# Designing a Helical Binder Against a Carboxymuconolactone Decarboxylase Family Protein

The target is a carboxymuconolactone decarboxylase family protein from Cupriavidus; the sequence shown may be one domain of it.

Target sequence: MTIPYPDTTGVAQEWQALLERKPLNVFKMLFHSPNMAPGYFGLAEGIVRGNTMPGPLRELVILRVGNLYDAPYELFHHERLARDAGLSESGINGARVGADAEGLTDDERALITWTDSIVNNHELVGGEREAAVARFGYKGLMDIVMTVGFYQLVCNYLRTFEIAIES

The binder is a 75-residue minibinder.

Starting design: MSEELRKAIEGLRETVERQLREIAESAPRLTEDEVEDNFFFLHVKVHHFAIVHGMSDEDKEAILNHIRAVKAARR

A model of the two together, with the target as the first chain:
Amino acid sequence: MTIPYPDTTGVAQEWQALLERKPLNVFKMLFHSPNMAPGYFGLAEGIVRGNTMPGPLRELVILRVGNLYDAPYELFHHERLARDAGLSESGINGARVGADAEGLTDDERALITWTDSIVNNHELVGGEREAAVARFGYKGLMDIVMTVGFYQLVCNYLRTFEIAIES
Amino acid sequence: MSEELRKAIEGLRETVERQLREIAESAPRLTEDEVEDNFFFLHVKVHHFAIVHGMSDEDKEAILNHIRAVKAARR
Repeated sequence: MTIPYPDTTGVAQEWQALLERKPLNVFKMLFHSPNMAPGYFGLAEGIVRGNTMPGPLRELVILRVGNLYDAPYELFHHERLARDAGLSESGINGARVGADAEGLTDDERALITWTDSIVNNHELVGGEREAAVARFGYKGLMDIVMTVGFYQLVCNYLRTFEIAIES
Repeated sequence: MSEELRKAIEGLRETVERQLREIAESAPRLTEDEVEDNFFFLHVKVHHFAIVHGMSDEDKEAILNHIRAVKAARR
């Protein structure tokens, strides 16, 4: 069975205005559960604004999660956003193939490795925690973990609801 | 309404006024889409506060209408 997109004509004015300005299927589908929207967008704001990771590195982490989850919707939108943020083609390729990719900076290689550890092992392993704190601090480690977790959440519902790329 | 809730709502109004000033001060350096995002996230803060604190619809809409009016006036 195919899950329909929700009827959004009854949601608050601010949500309708968002959907007009940014008609993304990931946002439309969210409104099957409108009570989730304030929390979802609140966390998204925290990830985008005030993140210790610069934009290119944040997008690298997002793309790595999308690749690990095989989430075409996330990859389609975030490859564009990553380029707009200034992530190099080497970085985009590293997000696709992993930390052994050629041309990665030390930070790019580390973030790919840590993302893999969080997704696969559900924690940082073997000195990675110390390395992450040394490079990014306690706040930065929390920002990395929260970014990975939020996009695991996003990939879970992108795939579960079979959310299509916009035509 | 409890005195604790009343004080929390007044704190929210103060936060909203501060953020509206910040939006106005930053807007000349931003795209229209970026300004819209700033207003959007301010609305999100009000919606989230209303859920967490159990605000009446009347109090919530009063604050939202103020933000809407400020946004409309900038055109």

Everything said here about structure and binding is computed, not measured in a laboratory.

In the starting model, the binder's helix 2 makes most of the contacts. At one end, Asp33 and Asp37 form salt bridges with the target's Arg21 and Lys22, and Glu36 lies against the same Arg21. In the middle, Phe40 and Val44 meet the target's Trp15 and Phe41, while Phe41 of the binder rests on the target's Glu45 and Arg49. Further along, His47, His48 and Ile51 reach the target's Pro38. Helix 3 adds one anchor, Arg68, beside the target's Gln13 and Glu14.

## The Edges of Helix 2 and Helix 3

Q: Glu36 lies against the target's Arg21, and Ile51, near the far end of helix 2, rests on the target's Pro38. What does Glu36Lys + Ile51Val do?

A: Predicted binding is about the same, so the parent sequence stays as it is. Lys36 still lies along Arg21, while the smaller Val51 has only a slight contact with Pro38. Because the two mutations come together, a small gain from one could hide a small loss from the other.

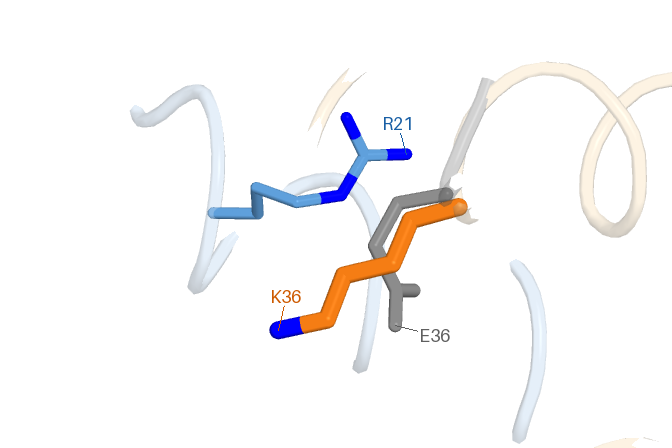
Close-up of Glu36Lys, with the old side chain in gray, the new one in orange and the target's Arg21 in blue. In every panel, a dashed line is a polar contact in that particular model; some don't hold up in repeat predictions, and the text doesn't count them.

Q: The binder's Phe41 covers the target's Glu45 and Arg49. Leu64, on helix 3, makes only a faint contact with the target's Glu14. What follows from Phe41Glu + Leu64Tyr?

A: This design is a far poorer predicted binder, and the parent sequence is kept. The model no longer places the binder with confidence, so there are no new contacts to read. Putting a negative charge near the target's Glu45 probably hurts, but the pair does not show how much Leu64Tyr contributes.

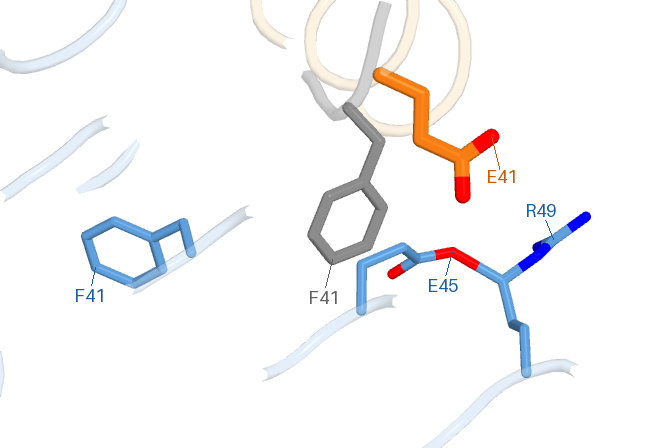
Close-up of Phe41Glu, with the target's Phe41, Glu45 and Arg49.

Q: Lys71 sits on helix 3 and has no lasting contact with the target. Does Lys71Gln matter?

A: It gives a better predicted binder, and Gln71 joins the parent sequence. The new side chain has no lasting contact with the target either, so the contacts do not explain the gain. The mutation removes a positive charge, but nothing here shows that this is the cause.

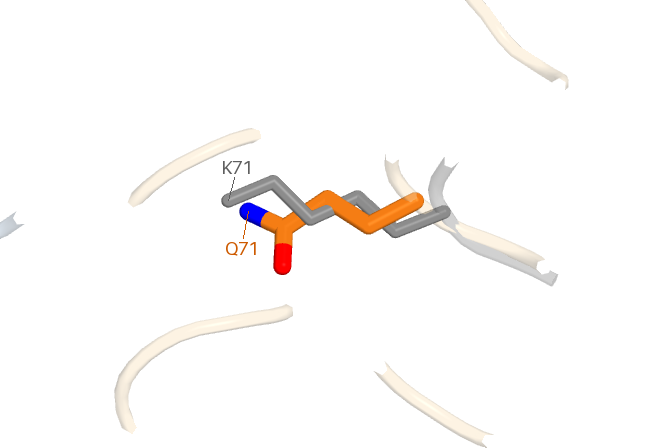
Close-up of Lys71Gln, where no target residue is close enough to be drawn.

## Phe40 and the Arg21 Side

Q: Phe40 sits mid-helix, against the target's Trp15, Leu18 and Phe41. What happens with Phe40Val?

A: Predicted binding is far weaker, and Phe40 stays. Val40 keeps only the contact with Leu18. Nearby, His47 gains a contact with the target's Glu14, and Val44 loses its contact with the target's Phe41. Valine is probably too small to fill the space of an aromatic ring.

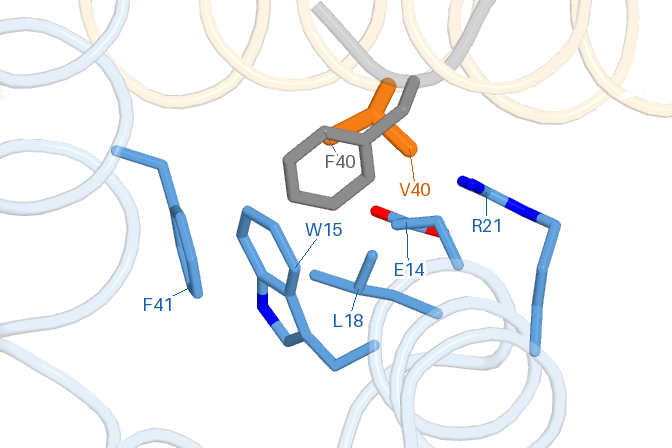
Close-up of Phe40Val, with the target's Glu14, Trp15, Leu18, Arg21 and Phe41.

Q: Glu36 touches the target's Arg21; Arg68 lies on Gln13 and forms a salt bridge with Glu14, both of the target. What does Glu36Ser + Arg68Leu do?

A: The double change is predicted to weaken binding greatly, so neither mutation is carried forward. The binder settles in a different pose, where Ser36 only grazes the target's Lys22 and Leu68 only grazes Arg21. An uncharged leucine cannot form the salt bridge with Glu14, which may contribute, though the shared trial cannot divide the blame.

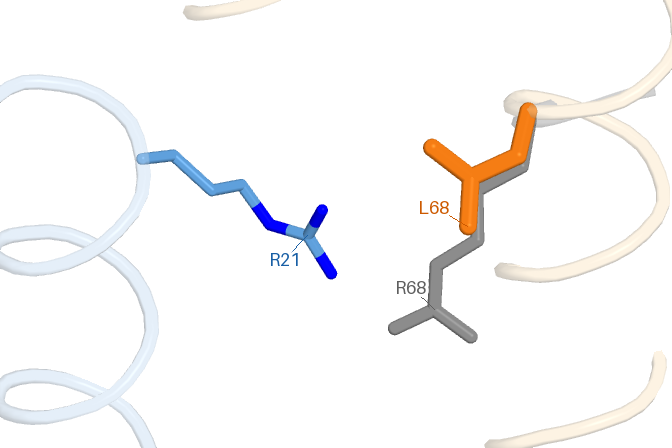
Close-up of Arg68Leu, with the old binder laid onto the new pose and the target's Arg21.

Q: Glu36 is now changed alone, still beside the target's Arg21. How does Glu36Arg fare?

A: It is a poorer predicted binder, and the parent sequence keeps Glu36. Arg36 still rests on Arg21, but two positive charges now sit close together. Repulsion is a plausible cause, though a tentative one: lysine at this position, tried along with Ile51Val, brought no clear loss.

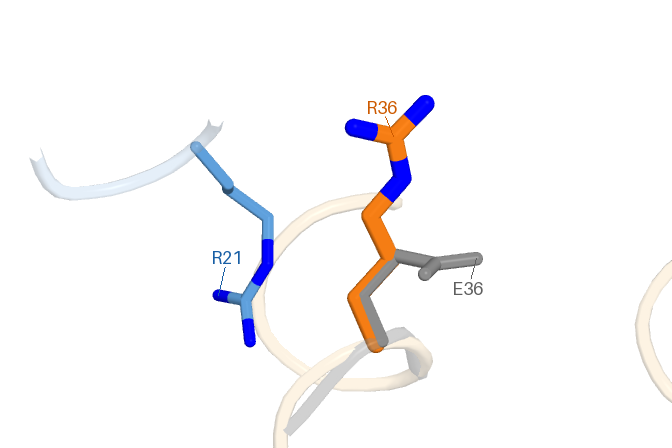
Close-up of Glu36Arg, with the target's Arg21.

Q: Tyrosine is phenylalanine with an added hydroxyl group. Can it stand in for Phe40 among the target's Trp15, Leu18 and Phe41, as Phe40Tyr?

A: Predicted binding drops sharply, and Phe40 remains in the parent sequence. No trustworthy placement emerges, so the fate of the contacts is unknown. The likely problem is a polar group added in mostly greasy surroundings.

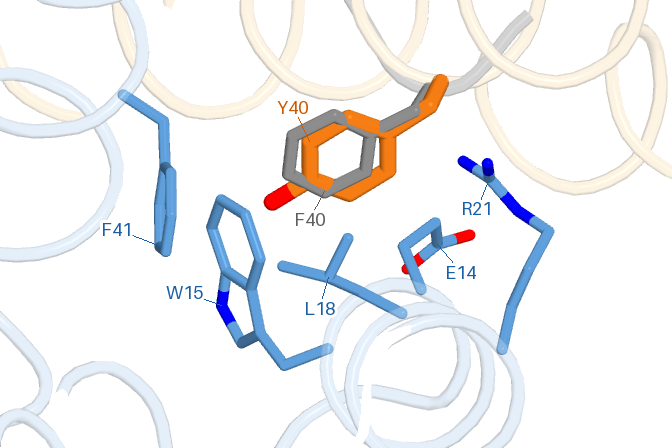
Close-up of Phe40Tyr, with the target's Glu14, Trp15, Leu18, Arg21 and Phe41.

## The Pro38 End and the Asp33 End

Q: Ile51 rests on the target's Pro38. What does the longer, unbranched side chain of Ile51Met bring?

A: This design is a better predicted binder, and Met51 joins Gln71 in the parent sequence. The modelled contacts are light, with Met51 just reaching the target's Asn35 and Pro38. A longer, flexible greasy chain may suit this edge, but such faint contacts do not really account for the gain.

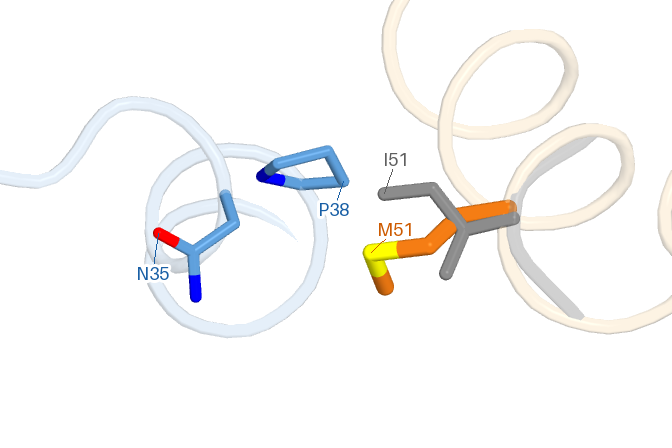
Close-up of Ile51Met, with the target's Asn35 and Pro38.

Q: Asp33 forms salt bridges with the target's Arg21 and Lys22, and Phe40 fills the space by Trp15, Leu18 and Phe41. What comes of Asp33Glu + Phe40Val?

A: It is a far poorer predicted binder, and the parent sequence is unchanged. The model gives no reliable pose to interpret. Phe40Val alone already has a similarly large predicted cost, so this result says little about glutamate at position 33.

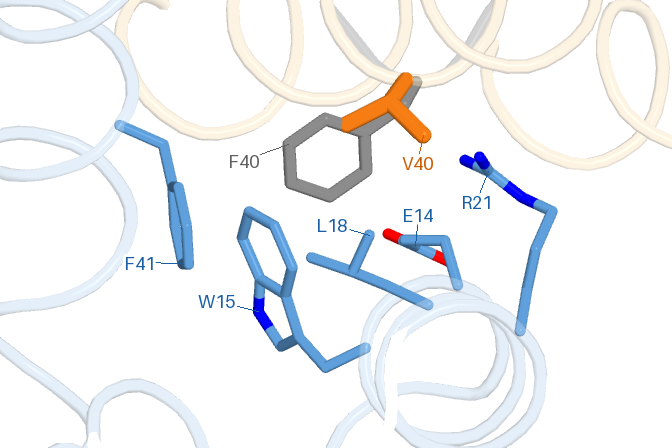
Close-up of Phe40Val, made together with Asp33Glu, with the target's Glu14, Trp15, Leu18, Arg21 and Phe41.

Q: The same two positions change again, from the same starting contacts. What does Asp33Ser + Phe40Leu do?

A: Predicted binding is again much weaker, and both original residues stay. Leu40 keeps Trp15 and Leu18 but loses the target's Phe41, while Ser33 scarcely reaches Arg21 and Lys22. His47 gains a contact with Glu14, and His48 loses Pro38. Leucine lacks an aromatic ring and serine lacks a negative charge; either loss could matter, and the pair does not separate them.

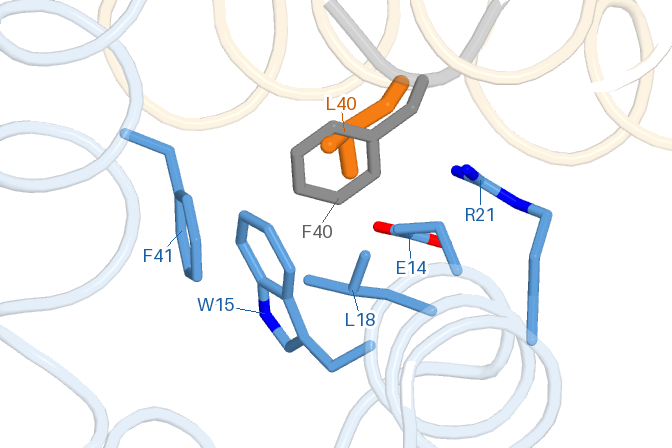
Close-up of Phe40Leu, with the target's Glu14, Trp15, Leu18, Arg21 and Phe41.

## Around Arg49, Glu14 and Glu45

Q: Asn38 hydrogen-bonds to the target's Arg49, and His48 lies on the target's Pro38. What does Asn38Asp + His48Trp change?

A: Predicted binding is about the same, so neither mutation is adopted. Asp38 turns the hydrogen bond into a salt bridge with Arg49, and Trp48 still covers Pro38. Both replacements suit their neighbors chemically, yet together they bring no clear gain.

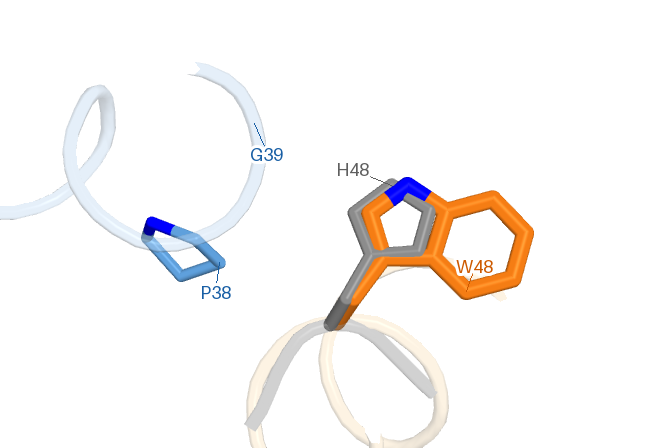
Close-up of His48Trp, with the target's Pro38 and Gly39.

Q: Glu36 touches the target's Arg21, and His43, two turns further along helix 2, touches the target's Glu14. What does Glu36Leu + His43Ser do?

A: The pair is predicted to strengthen binding, and both mutations enter the parent sequence, beside Met51 and Gln71. Leu36 still lies on Arg21, and Ser43 still touches Glu14. Leucine may pack well along the greasy part of the arginine side chain, but the trial does not show which mutation helps.

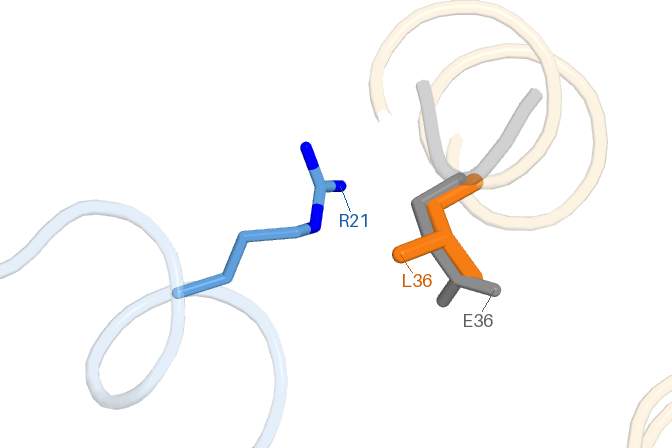
Close-up of Glu36Leu, with the target's Arg21.

Q: Leu36 now lies on the target's Arg21, while Arg68 touches Gln13 and pairs with Glu14. What does Leu36Thr + Arg68Lys do?

A: It is a poorer predicted binder, and Leu36 and Arg68 stay. Thr36 still touches Arg21. Lys68 keeps the salt bridge with Glu14 and adds a hydrogen bond to Gln13, so the listed contacts do not explain the loss. Threonine's smaller, more polar side chain may be part of it, but the two effects cannot be separated.

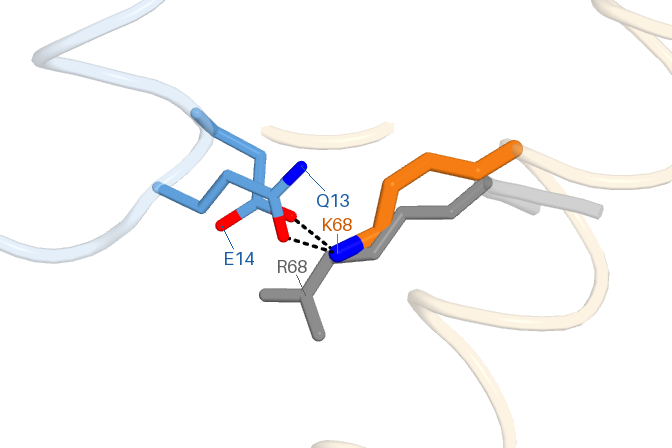
Close-up of Arg68Lys, with the target's Gln13 and Glu14.

Q: In the current parent sequence, the binder's Phe41 touches the target's Phe41, Glu45 and Arg49. What happens when the ring gives way to a flexible chain, as Phe41Met?

A: Predicted binding is weaker, and the phenylalanine is kept. Met41 holds only the contact with Glu45, and the binder's nearby Lys45 loses its salt bridge with that same target residue. Methionine is greasy but not aromatic, which may make it a weaker partner here.

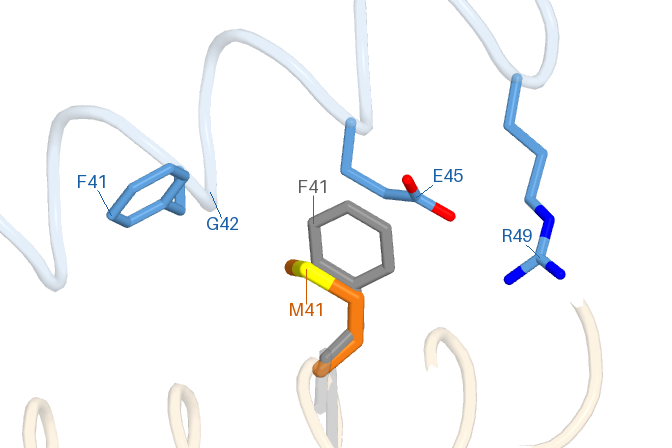
Close-up of Phe41Met, with the target's Phe41, Gly42, Glu45 and Arg49.

## The Central Face of Helix 2

Q: Phe40 still touches the target's Trp15, Leu18 and Phe41, but the parent sequence around it has changed. Does Phe40Val behave differently now?

A: No: it is once more a far poorer predicted binder, and Phe40 stays. This time the model offers no dependable pose. The lost size and aromatic ring remain the likeliest reason.

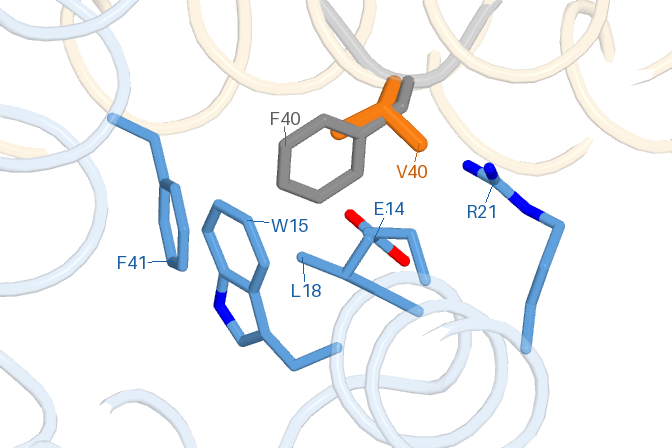
Close-up of Phe40Val in the updated parent sequence, with the target's Glu14, Trp15, Leu18, Arg21 and Phe41.

Q: Ser43 is small and polar and touches the target's Glu14. What does the bulkier, greasy side chain of Ser43Ile do?

A: Predicted binding becomes far weaker, and Ser43 remains. Ile43 still touches Glu14, but the binder's Phe41 loses its contact with the target's Phe41. A bulky greasy group probably sits poorly beside a charged glutamate.

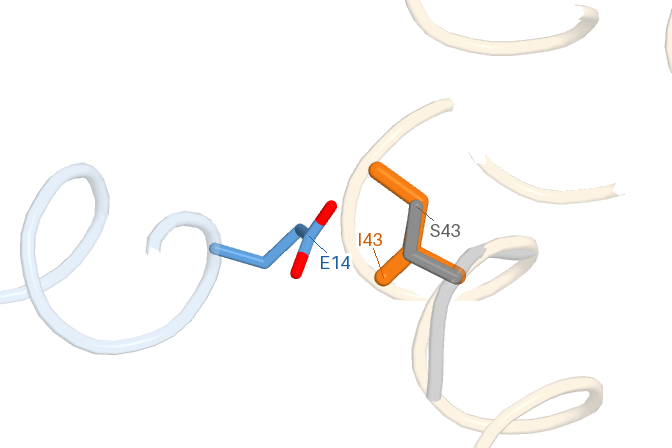
Close-up of Ser43Ile, with the target's Glu14.

Q: The binder's Phe41 rests on the target's Phe41, Glu45 and Arg49. What does the extra hydroxyl of Phe41Tyr do?

A: Predicted binding hardly changes, and the parent sequence keeps phenylalanine. Tyr41 touches the same three target residues. The aromatic ring is preserved, which probably explains why so little is lost.

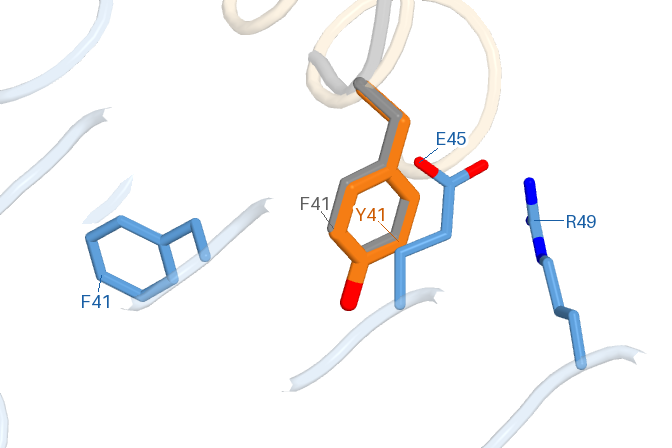
Close-up of Phe41Tyr, with the target's Phe41, Glu45 and Arg49.

Q: His47 hydrogen-bonds to the target's Glu14 and lies against Trp15 and Pro38. Would a positive charge serve as well, as in His47Lys?

A: This design is a poorer predicted binder, and His47 stays. Lys47 still touches Glu14, Trp15 and Pro38, and gains a salt bridge with Glu14. The added charge pairing evidently does not make up for what is lost, perhaps the aromatic ring beside Trp15 and Pro38.

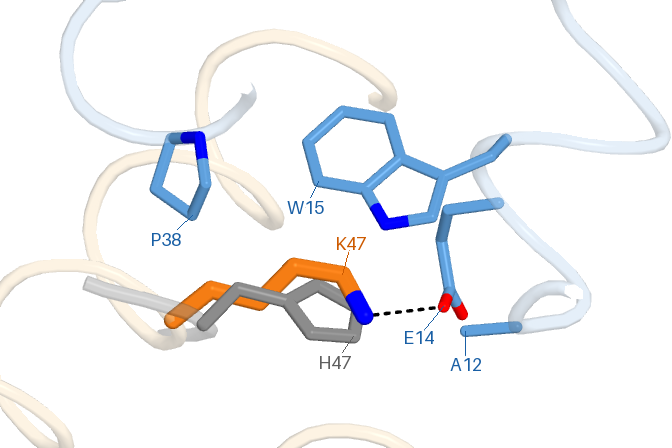
Close-up of His47Lys, with the target's Ala12, Glu14, Trp15 and Pro38.

## The Finished Interface

The best design overall carries Glu36Leu + His43Ser + Ile51Met + Lys71Gln. It is a far better predicted binder than the starting design, and its modelled pose is confident.

Final design: MSEELRKAIEGLRETVERQLREIAESAPRLTEDEVLDNFFFLSVKVHHFAMVHGMSDEDKEAILNHIRAVQAARR

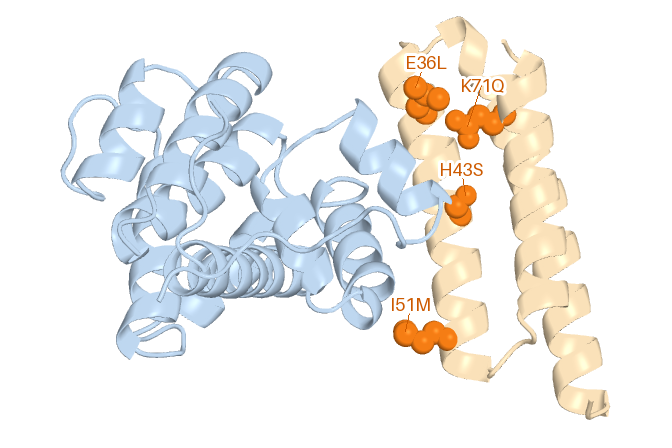
The whole final complex, with the target in pale blue, the binder in pale orange and the side chains that differ from the start as orange spheres.

## What This Target Wants From a Binder

The predictions favor a helix with an aromatic center and charged or polar flanks. Phenylalanine at position 40 is the firmest requirement: against the target's Trp15, Leu18 and Phe41, valine and tyrosine each fail alone, and leucine fares badly in a paired trial. Position 41 also favors an aromatic ring, with tyrosine about as good as phenylalanine, methionine poorer, and glutamate far poorer in a pair.

Beside the target's Glu14, the predictions favor a small polar serine at position 43 over isoleucine, and histidine at 47 over lysine. Next to Arg21, leucine at 36 belongs to a successful pair, while arginine alone is unfavorable. At the Pro38 edge, methionine at 51 is preferred to isoleucine.

Some advice is looser. Asp33 and Asp37 suit the positive Arg21 and Lys22, but Asp33 changes only alongside Phe40, and Asp37 is never varied. Arg68 suits Glu14, yet its replacements also come in pairs. The benefit of Gln71 has no explanation in the contacts. Above all, the predictions advise against shrinking or adding polarity to Phe40, and against assuming that a new salt bridge improves binding by itself.